Target: protein GrpE from the Parcubacteria group.

Target sequence: MNKENQNNKTDANQQIDANTTKEQTQDELETCKKLSNEYLNNWKKERADFINYKKDEAKRMETFVGFANEGLILEFLDIIDNLDLAAKHEASAESIKQIIKKTEGVLKKYDVERIKTDRAFNPELHEAVSTTEFLDPLKQGQETTPREDGGEKIEEVRAGYTMHGKVIRPARVKIVK

Starting binder sequence: DLIPALIQILRELIEFFAKNLSSGDDNDAVTSKRRRRRLSIIVQALYKFFEKLKEEERRRSSS

Modelled complex:
Amino acid sequence: MNKENQNNKTDANQQIDANTTKEQTQDELETCKKLSNEYLNNWKKERADFINYKKDEAKRMETFVGFANEGLILEFLDIIDNLDLAAKHEASAESIKQIIKKTEGVLKKYDVERIKTDRAFNPELHEAVSTTEFLDPLKQGQETTPREDGGEKIEEVRAGYTMHGKVIRPARVKIVK
Amino acid sequence: DLIPALIQILRELIEFFAKNLSSGDDNDAVTSKRRRRRLSIIVQALYKFFEKLKEEERRRSSS
Repeated sequence: MNKENQNNKTDANQQIDANTTKEQTQDELETCKKLSNEYLNNWKKERADFINYKKDEAKRMETFVGFANEGLILEFLDIIDNLDLAAKHEASAESIKQIIKKTEGVLKKYDVERIKTDRAFNPELHEAVSTTEFLDPLKQGQETTPREDGGEKIEEVRAGYTMHGKVIRPARVKIVK
Repeated sequence: DLIPALIQILRELIEFFAKNLSSGDDNDAVTSKRRRRRLSIIVQALYKFFEKLKEEERRRSSS
């Protein structure tokens, strides 16, 4: 039937126009390929940016969820304090210590670590328990006596903890001469 | 998840102290009363926090 009769009507003229039309079609095809590649590259860029955004968002969410439990952890640490006290007064102190160590191992999996007190006093990690406020005024009169050569030795009074590297509760320590 | 891990630890602690509360009062009646009262306070605190964690677990799973 009845295909486009343009072909048989204009062979001589259409041969010149056909050559020009081929070049125009080739240029249009190349332009279309350039646009298609540009859209594809833009889409790849947007996809990569979205993947990176999701990756960064997941990291922020993990950190955010990690701190969402800080209040519950602080309440739990109060219970651990009572266990530490019970361990001092119980005949089964060794069993209590084992459970406390197991508990600390679990807390460490969630980035909650006990602050070490086997080193010198560090005001970023430790909180000194003042035993004599009346001695502070007397010390003002003789403040040129730096006798802390080996650093201040400390004794733990209450455990302190960090969570994700942040101090959520400083260790309460007693400064020992 | 932190909450299920804490719940499991609390269950172990409650079990441990409940056993010691039951079995450790044979010899010295006065000291045993004081010890038993101390352990009872600890067990009550553990149980209260255990219930708080279970409620928080429900809140998080329903929202």

All structures here are predicted, and every binding outcome is computed from their interfaces rather than measured.

## Step 1

With Arg35→Tyr + Phe49→Val in the binder's second helix, predicted binding is much weaker. In the starting design, Arg35 forms a salt bridge with target Glu90, and Phe49 lies against target Leu72, Glu75, Phe76 and Ile79. Tyrosine lacks the charge, and valine is probably too small to cover that largely nonpolar patch. The variant cannot be placed reliably, so its contacts are unknown. The start remains the working design.

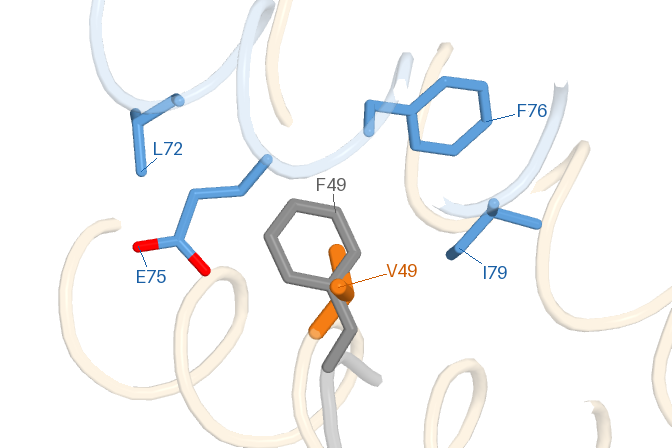
Phe49→Val near Leu72, Glu75, Phe76 and Ile79, with the old side chain in gray, the new one in orange and target residues in blue. In every panel, a dashed line is a polar contact in that particular model; the description keeps to bonds found in a majority of the models.

## Step 2

Leu10→Phe + Arg38→Lys is computed to be strongly unfavorable and is dropped. Leu10, on the binder's first helix, rests against target Phe76, while Arg38 only grazes target His89. Lysine keeps the charge, so crowding by the larger ring at position 10 is a plausible cause, but there is no dependable model of the complex to check.

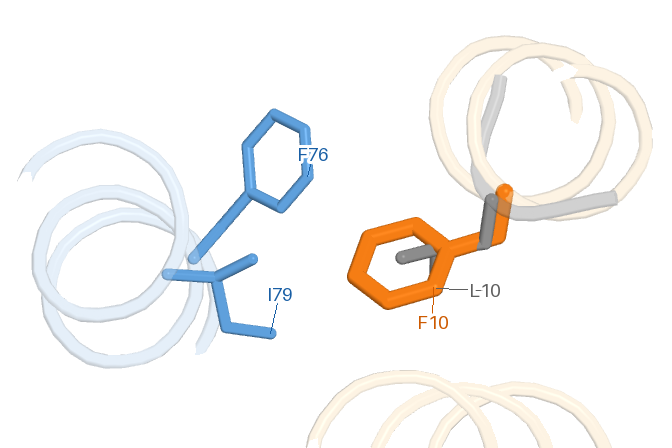
Leu10→Phe overlaid on the earlier design's pose, near target Phe76 and Ile79.

## Step 3

After Asp1→His + Glu12→Gln, predicted binding is reduced, and neither swap is kept. The binder's first residue still hydrogen-bonds to target Tyr110 through backbone. Glu12, on the first helix, pairs with target Lys102, whereas neutral Gln12 finds no stable partner. The missing salt bridge is the likelier cause.

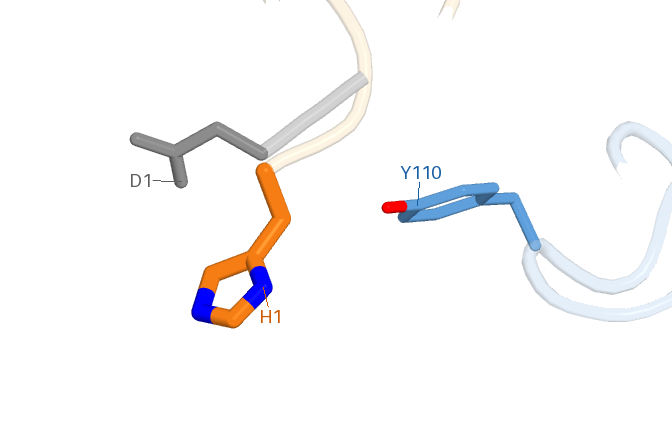
Asp1→His beside target Tyr110.

## Step 4

Phe16→Ala + Leu46→Asn gives weaker predicted binding and is set aside. Binder Phe16 covers target Ser95, Ile96 and Ile99, and Leu46 meets target Ile79. Small alanine and polar asparagine hardly reach these surfaces. Binder Leu10 picks up Ile79 and Leu2 gains a backbone hydrogen bond to target Tyr110, but Ala5 leaves that tyrosine. Reduced nonpolar burial on both helices probably outweighs the gains.

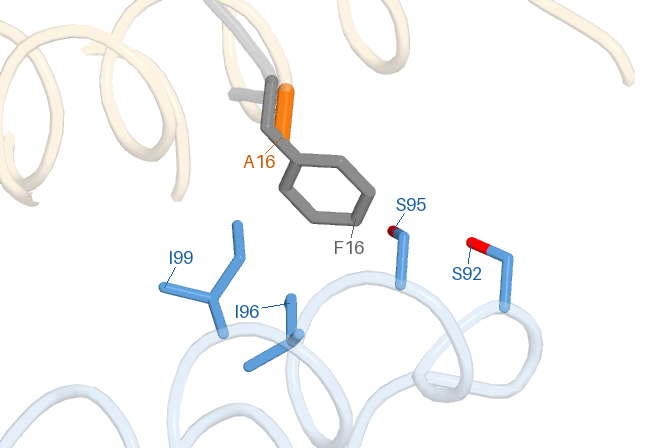
Phe16→Ala near target Ser92, Ser95, Ile96 and Ile99.

## Step 5

The pair Ile9→Ser + Arg35→Ala is computed to be unfavorable, so the working design stays. Binder Ile9 fits against Thr103 and Val106 on a target helix, but serine only brushes Val106. Ala35 gives up the salt bridge and most of the contact with target Glu90. Either loss could account for the result.

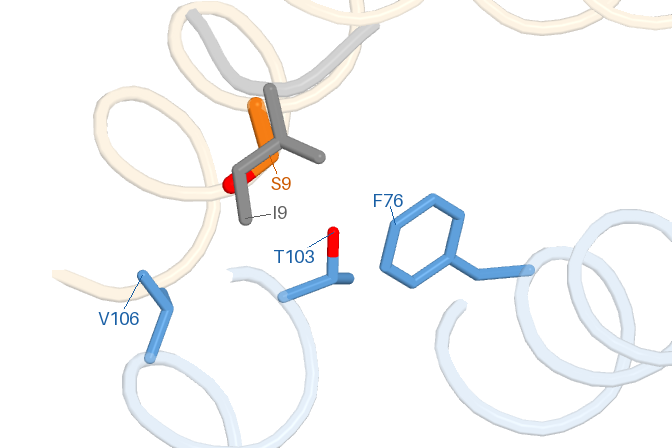
Ile9→Ser near target Phe76, Thr103 and Val106.

## Step 6

With Ile9→Ser + Phe16→Asp, predicted binding is greatly reduced, and the variant is discarded. No reliable pose emerges. Both swaps remove hydrophobic side chains from the binding face of the first helix. Aspartate would also put a charge beside target Ile96 and Ile99, where shedding its water is likely to be costly.

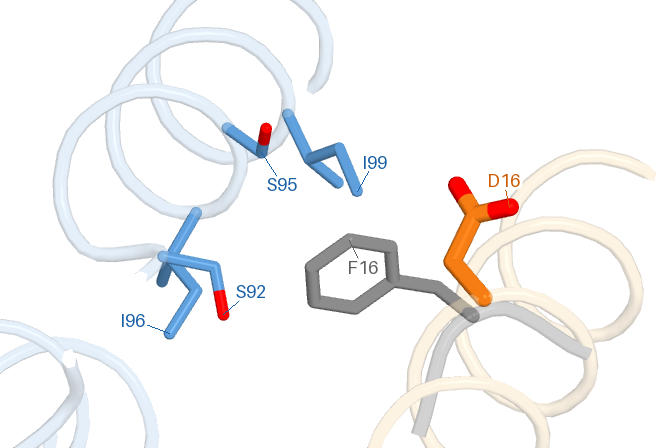
Phe16→Asp superimposed on the earlier design's pose, near target Ser92, Ser95, Ile96 and Ile99.

## Step 7

Phe17→Leu + Leu39→Ala weakens predicted binding and is not retained. Binder Phe17 reaches target Leu83 and Ile96, while Leu17 makes no lasting contact here. Position 39 loses its faint touch on target Glu90. Binder Ile9 and Ile42 gain contact with target Phe76 and Leu83, respectively, but shrinking both side chains together may leave this end of the interface underfilled.

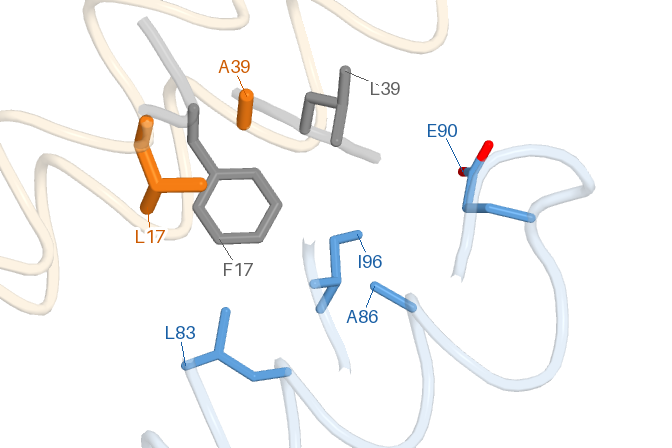
Phe17→Leu + Leu39→Ala near target Leu83, Ala86, Glu90 and Ile96.

## Step 8

With Thr31→Asp + Ala45→Gln, predicted binding is improved, and this becomes the working design. On the second helix, Ala45 only skims target Ile79, whereas the longer glutamine hydrogen-bonds to target Asn82. Binder Leu13 also gains contact with target Phe76. Position 31 has no consistent target contact before or after, so the amide pairing is the more visible explanation, though neither swap is tested alone.

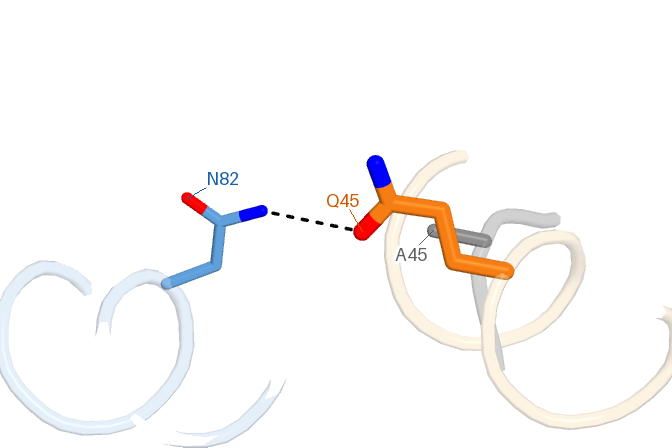
Ala45→Gln beside target Asn82.

## Step 9

Ile3→Leu + Arg60→Leu makes predicted binding much weaker, leaving the working design as it is. Binder Ile3 sits against target Leu72, and Arg60, late in the second helix, hydrogen-bonds to target Asn69. Leucine cannot supply that bond, and its different branching may also alter the fit at position 3. The modelled pose is too uncertain to distinguish these effects.

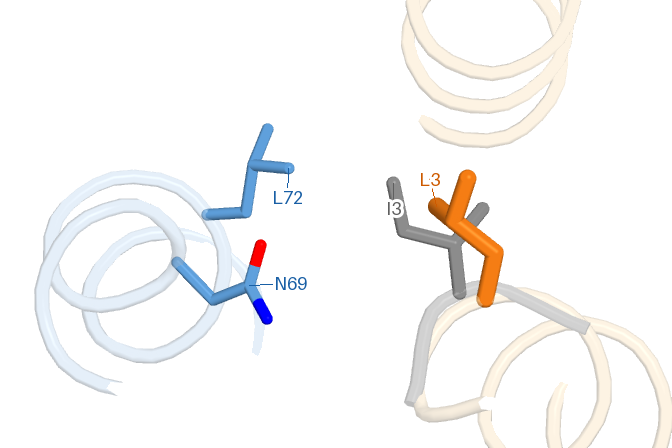
Ile3→Leu laid over the earlier design's pose, near target Asn69 and Leu72.

## Step 10

For Phe17→Tyr + Ile42→Met, predicted binding is weaker, and both swaps are dropped. Tyr17 keeps target Leu83 but loses Ile96, perhaps because its hydroxyl suits that nonpolar spot poorly. Met42 lies more fully against target Asn82 and Leu83 than isoleucine does, yet binder Leu13 loses target Phe76. Added contact at one position need not help the interface as a whole.

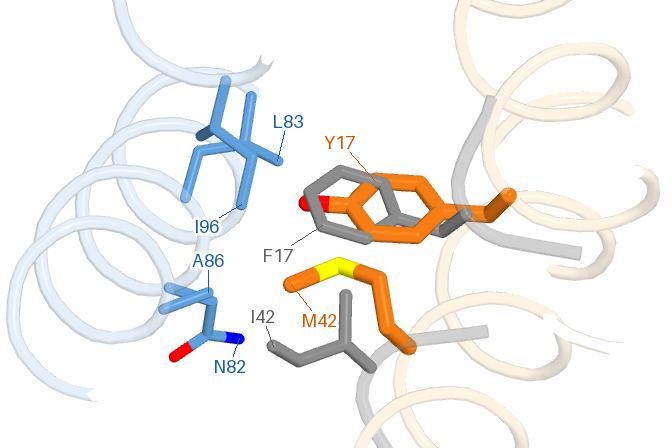
Phe17→Tyr + Ile42→Met near target Asn82, Leu83, Ala86 and Ile96.

## Step 11

Leu46→Phe + Arg60→Gln is computed to be highly unfavorable and is not carried forward. Phe46 reaches target Leu83 as well as Ile79, but the binder shifts and its Leu13 comes off target Phe76. The shorter Gln60 loses the hydrogen bond to target Asn69. Together with step 9, this suggests that Arg60 matters, although the bulky ring could also be displacing the binder.

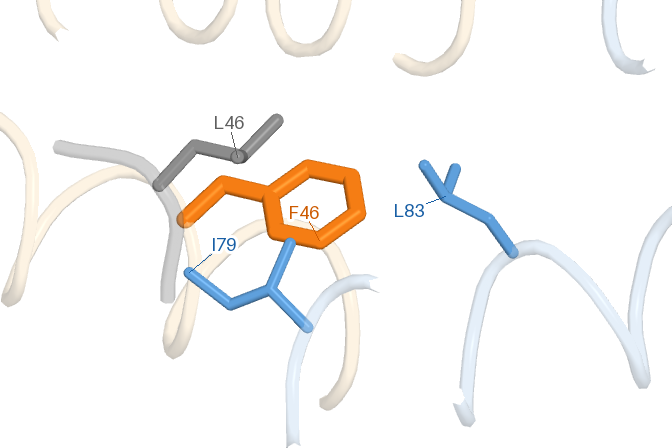
Leu46→Phe beside target Ile79 and Leu83.

## Step 12

Asp1→Asn + Phe17→Leu gives stronger predicted binding and becomes the working design. By now position 1 only grazes target Tyr110, with either residue. Leu17 holds target Leu83 but not Ile96, and the binder repositions. Its Leu6 gains target Ile73 and its Ile42 gains Asn82, while Leu13 loses Leu83, Phe16 loses Ile96 and Arg35 loses its salt bridge to Glu90.

These mixed changes do not clearly explain the gain. Phe17→Leu also appears in step 7, so its effect may depend on the partner swap and the surrounding sequence.

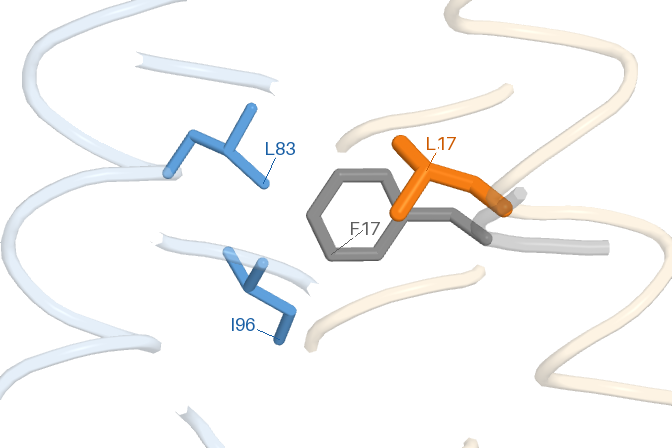
Phe17→Leu near target Leu83 and Ile96.

## Step 13

With Ser32→Ala + Arg35→Ala, predicted binding is essentially unchanged, so the working design stands. Position 32 has no regular target contact either way, and Ala35 leaves target Glu90. As the pose moves, binder Arg38 trades the salt bridge it has been making with Glu90 for contact with target His89, and Leu39 meets target Ile96. This region seems able to compensate for losing Arg35.

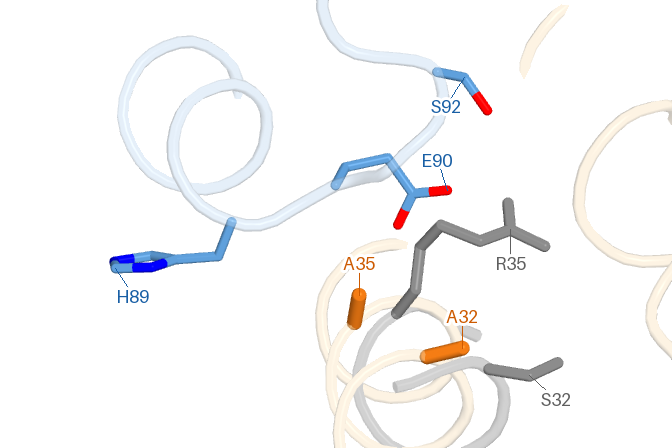
Ser32→Ala + Arg35→Ala near target His89, Glu90 and Ser92.

## Step 14

Ile9→Ser + Arg35→Ala, now applied to the updated working design, reduces predicted binding and is dropped. Ser9 loses target Thr103 and scarcely reaches Val106, and the shifted binder loses the contact between its Leu6 and target Ile73. Ala35 still meets target Glu90. Since Arg35→Ala is tolerated in step 13, the loss of isoleucine is the more probable cause.

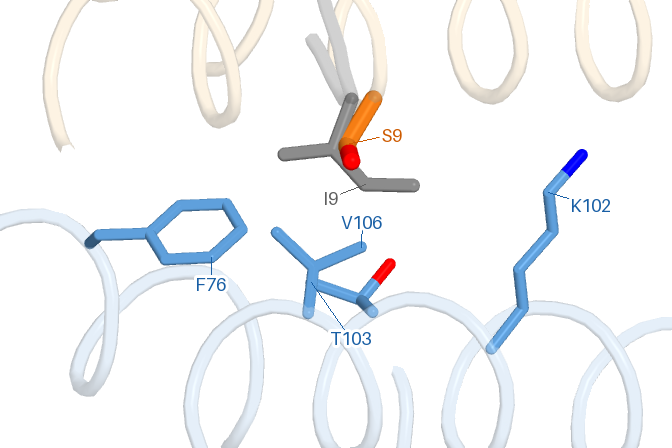
Ile9→Ser near target Phe76, Lys102, Thr103 and Val106.

## Step 15

Leu2→Met + Leu13→Tyr is computed to be unfavorable and is not kept. Met2 retains leucine's contacts with target Asn69, Ile73 and Tyr110. Tyr13 stays on target Ile99 and hydrogen-bonds to Thr103, including its backbone, but leaves Phe76.

The pose shifts: binder Leu6 loses target Ile73, Ile9 loses Thr103, Leu17 moves from Leu83 to Ile99, and Arg38 settles against Glu90. The new hydrogen bonds apparently do not make up for disturbed packing along the first helix.

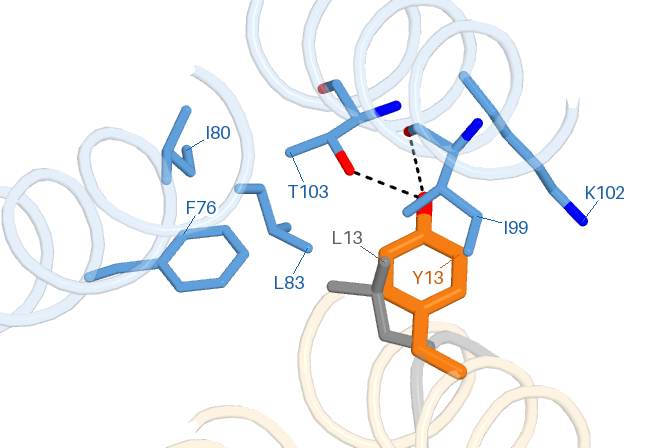
Leu13→Tyr among target Phe76, Ile80, Leu83, Ile99, Lys102 and Thr103.

## Step 16

Predicted binding is weaker for Arg35→Ala + Arg38→His, and the working design stays. In a shifted pose, Ala35 hardly contacts target Glu90. His38 keeps target Ala86 but lacks the salt bridge that Arg38 makes with Glu90. That bridge also disappears in step 13 without a penalty, so the difference may be that histidine cannot reach the alternative contact arginine finds there.

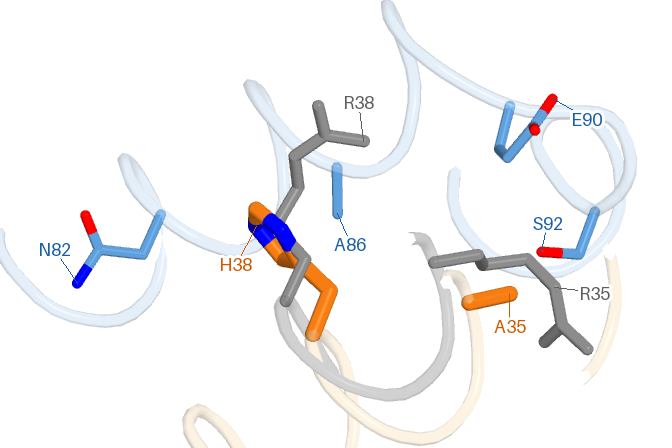
Arg35→Ala + Arg38→His near target Asn82, Ala86, Glu90 and Ser92.

## Step 17

Leu2→Ile + Arg35→His is computed to be favorable and becomes the working design. Ile2 keeps target Asn69, Ile73 and Tyr110. Where Arg35 leans on target Glu90, the compact His35 rests on Ala86 and hydrogen-bonds to Ser92 in a target loop. Binder Phe16 regains target Ile96, though Leu6 loses Ile73. The histidine's combination of packing and hydrogen bonding is a plausible source of the gain, but Ile2 may contribute too.

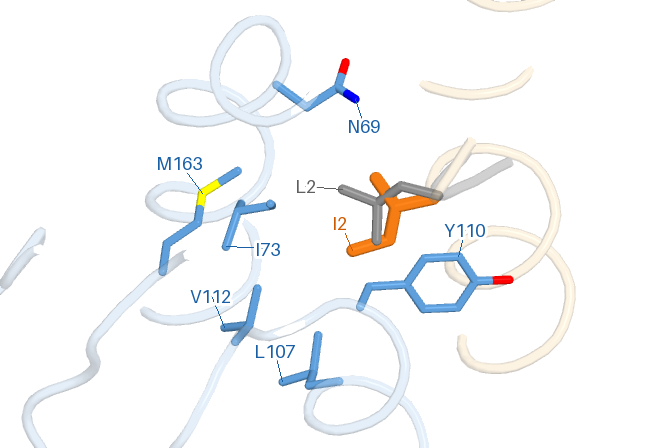
Leu2→Ile near target Asn69, Ile73, Leu107, Tyr110, Val112 and Met163.

## Step 18

With Ile9→Ser + Leu13→Thr, predicted binding is reduced, and neither swap is kept. Ser9 leaves target Val106 and only just reaches Thr103, while Thr13 keeps Ile99 but loses Phe76. Binder Phe16 also loses target Ile96, and Leu17 moves from Leu83 to Ile99. Short polar side chains appear unable to fill the space between the first helix and this hydrophobic surface.

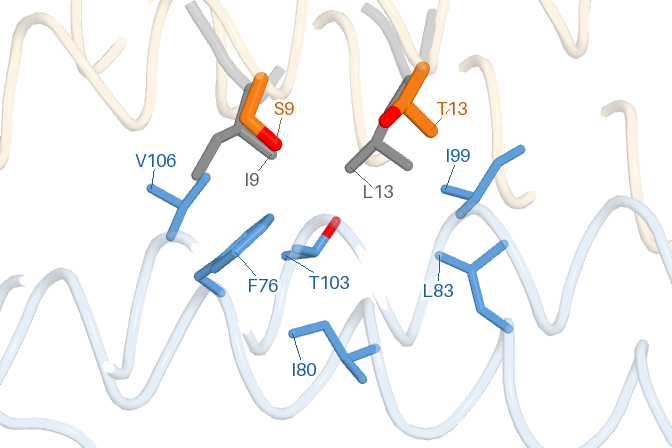
Ile9→Ser + Leu13→Thr near target Phe76, Ile80, Leu83, Ile99, Thr103 and Val106.

## The resulting design

The best design comes from step 17 and carries Asp1→Asn + Leu2→Ile + Phe17→Leu + Thr31→Asp + Arg35→His + Ala45→Gln. Its predicted binding is much stronger than that of the start, and its interface is modelled with confidence.

Final binder sequence: NIIPALIQILRELIEFLAKNLSSGDDNDAVDSKRHRRRLSIIVQQLYKFFEKLKEEERRRSSS

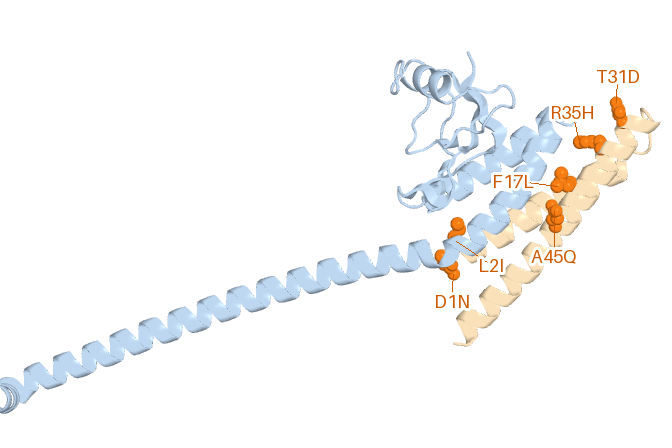
The final complex, with the target in pale blue, the binder in pale orange and side chains that differ from the start as orange spheres.

## What this target wants

The predictions favor a continuous hydrophobic face across both binder helices. On the first, Ile2 and Ala5 meet target Tyr110, Leu6, Leu10 and Leu13 gather around Phe76, and Ile9 covers Thr103 and Val106. Aromatic Phe16 spans target Ser95, Ile96 and Ile99, with Leu17 on Leu83. On the second helix, Ile42 meets target Asn82 and Leu83, Leu46 meets Ile79, Phe49 covers the patch from Leu72 to Ile79, and Leu53 adds to the contact with Leu72.

Around this core, the predictions favor polar side chains that match a partner's charge and reach. Binder Glu12 and Lys52 form salt bridges with target Lys102 and Glu75. Binder Gln45, His35 and Arg60 hydrogen-bond to target Asn82, Ser92 and Asn69, respectively. A salt bridge to target Glu90 appears dispensable.

The predictions disfavor small or polar replacements at binder positions 9, 13, 16, 46 and 49, larger aromatic rings at 10, 13 and 46, and tyrosine at 17. Variants that give up Glu12, Arg38 or Arg60 also have weaker predicted binding. Because every swap is tested in a pair, these preferences for individual positions remain inferences.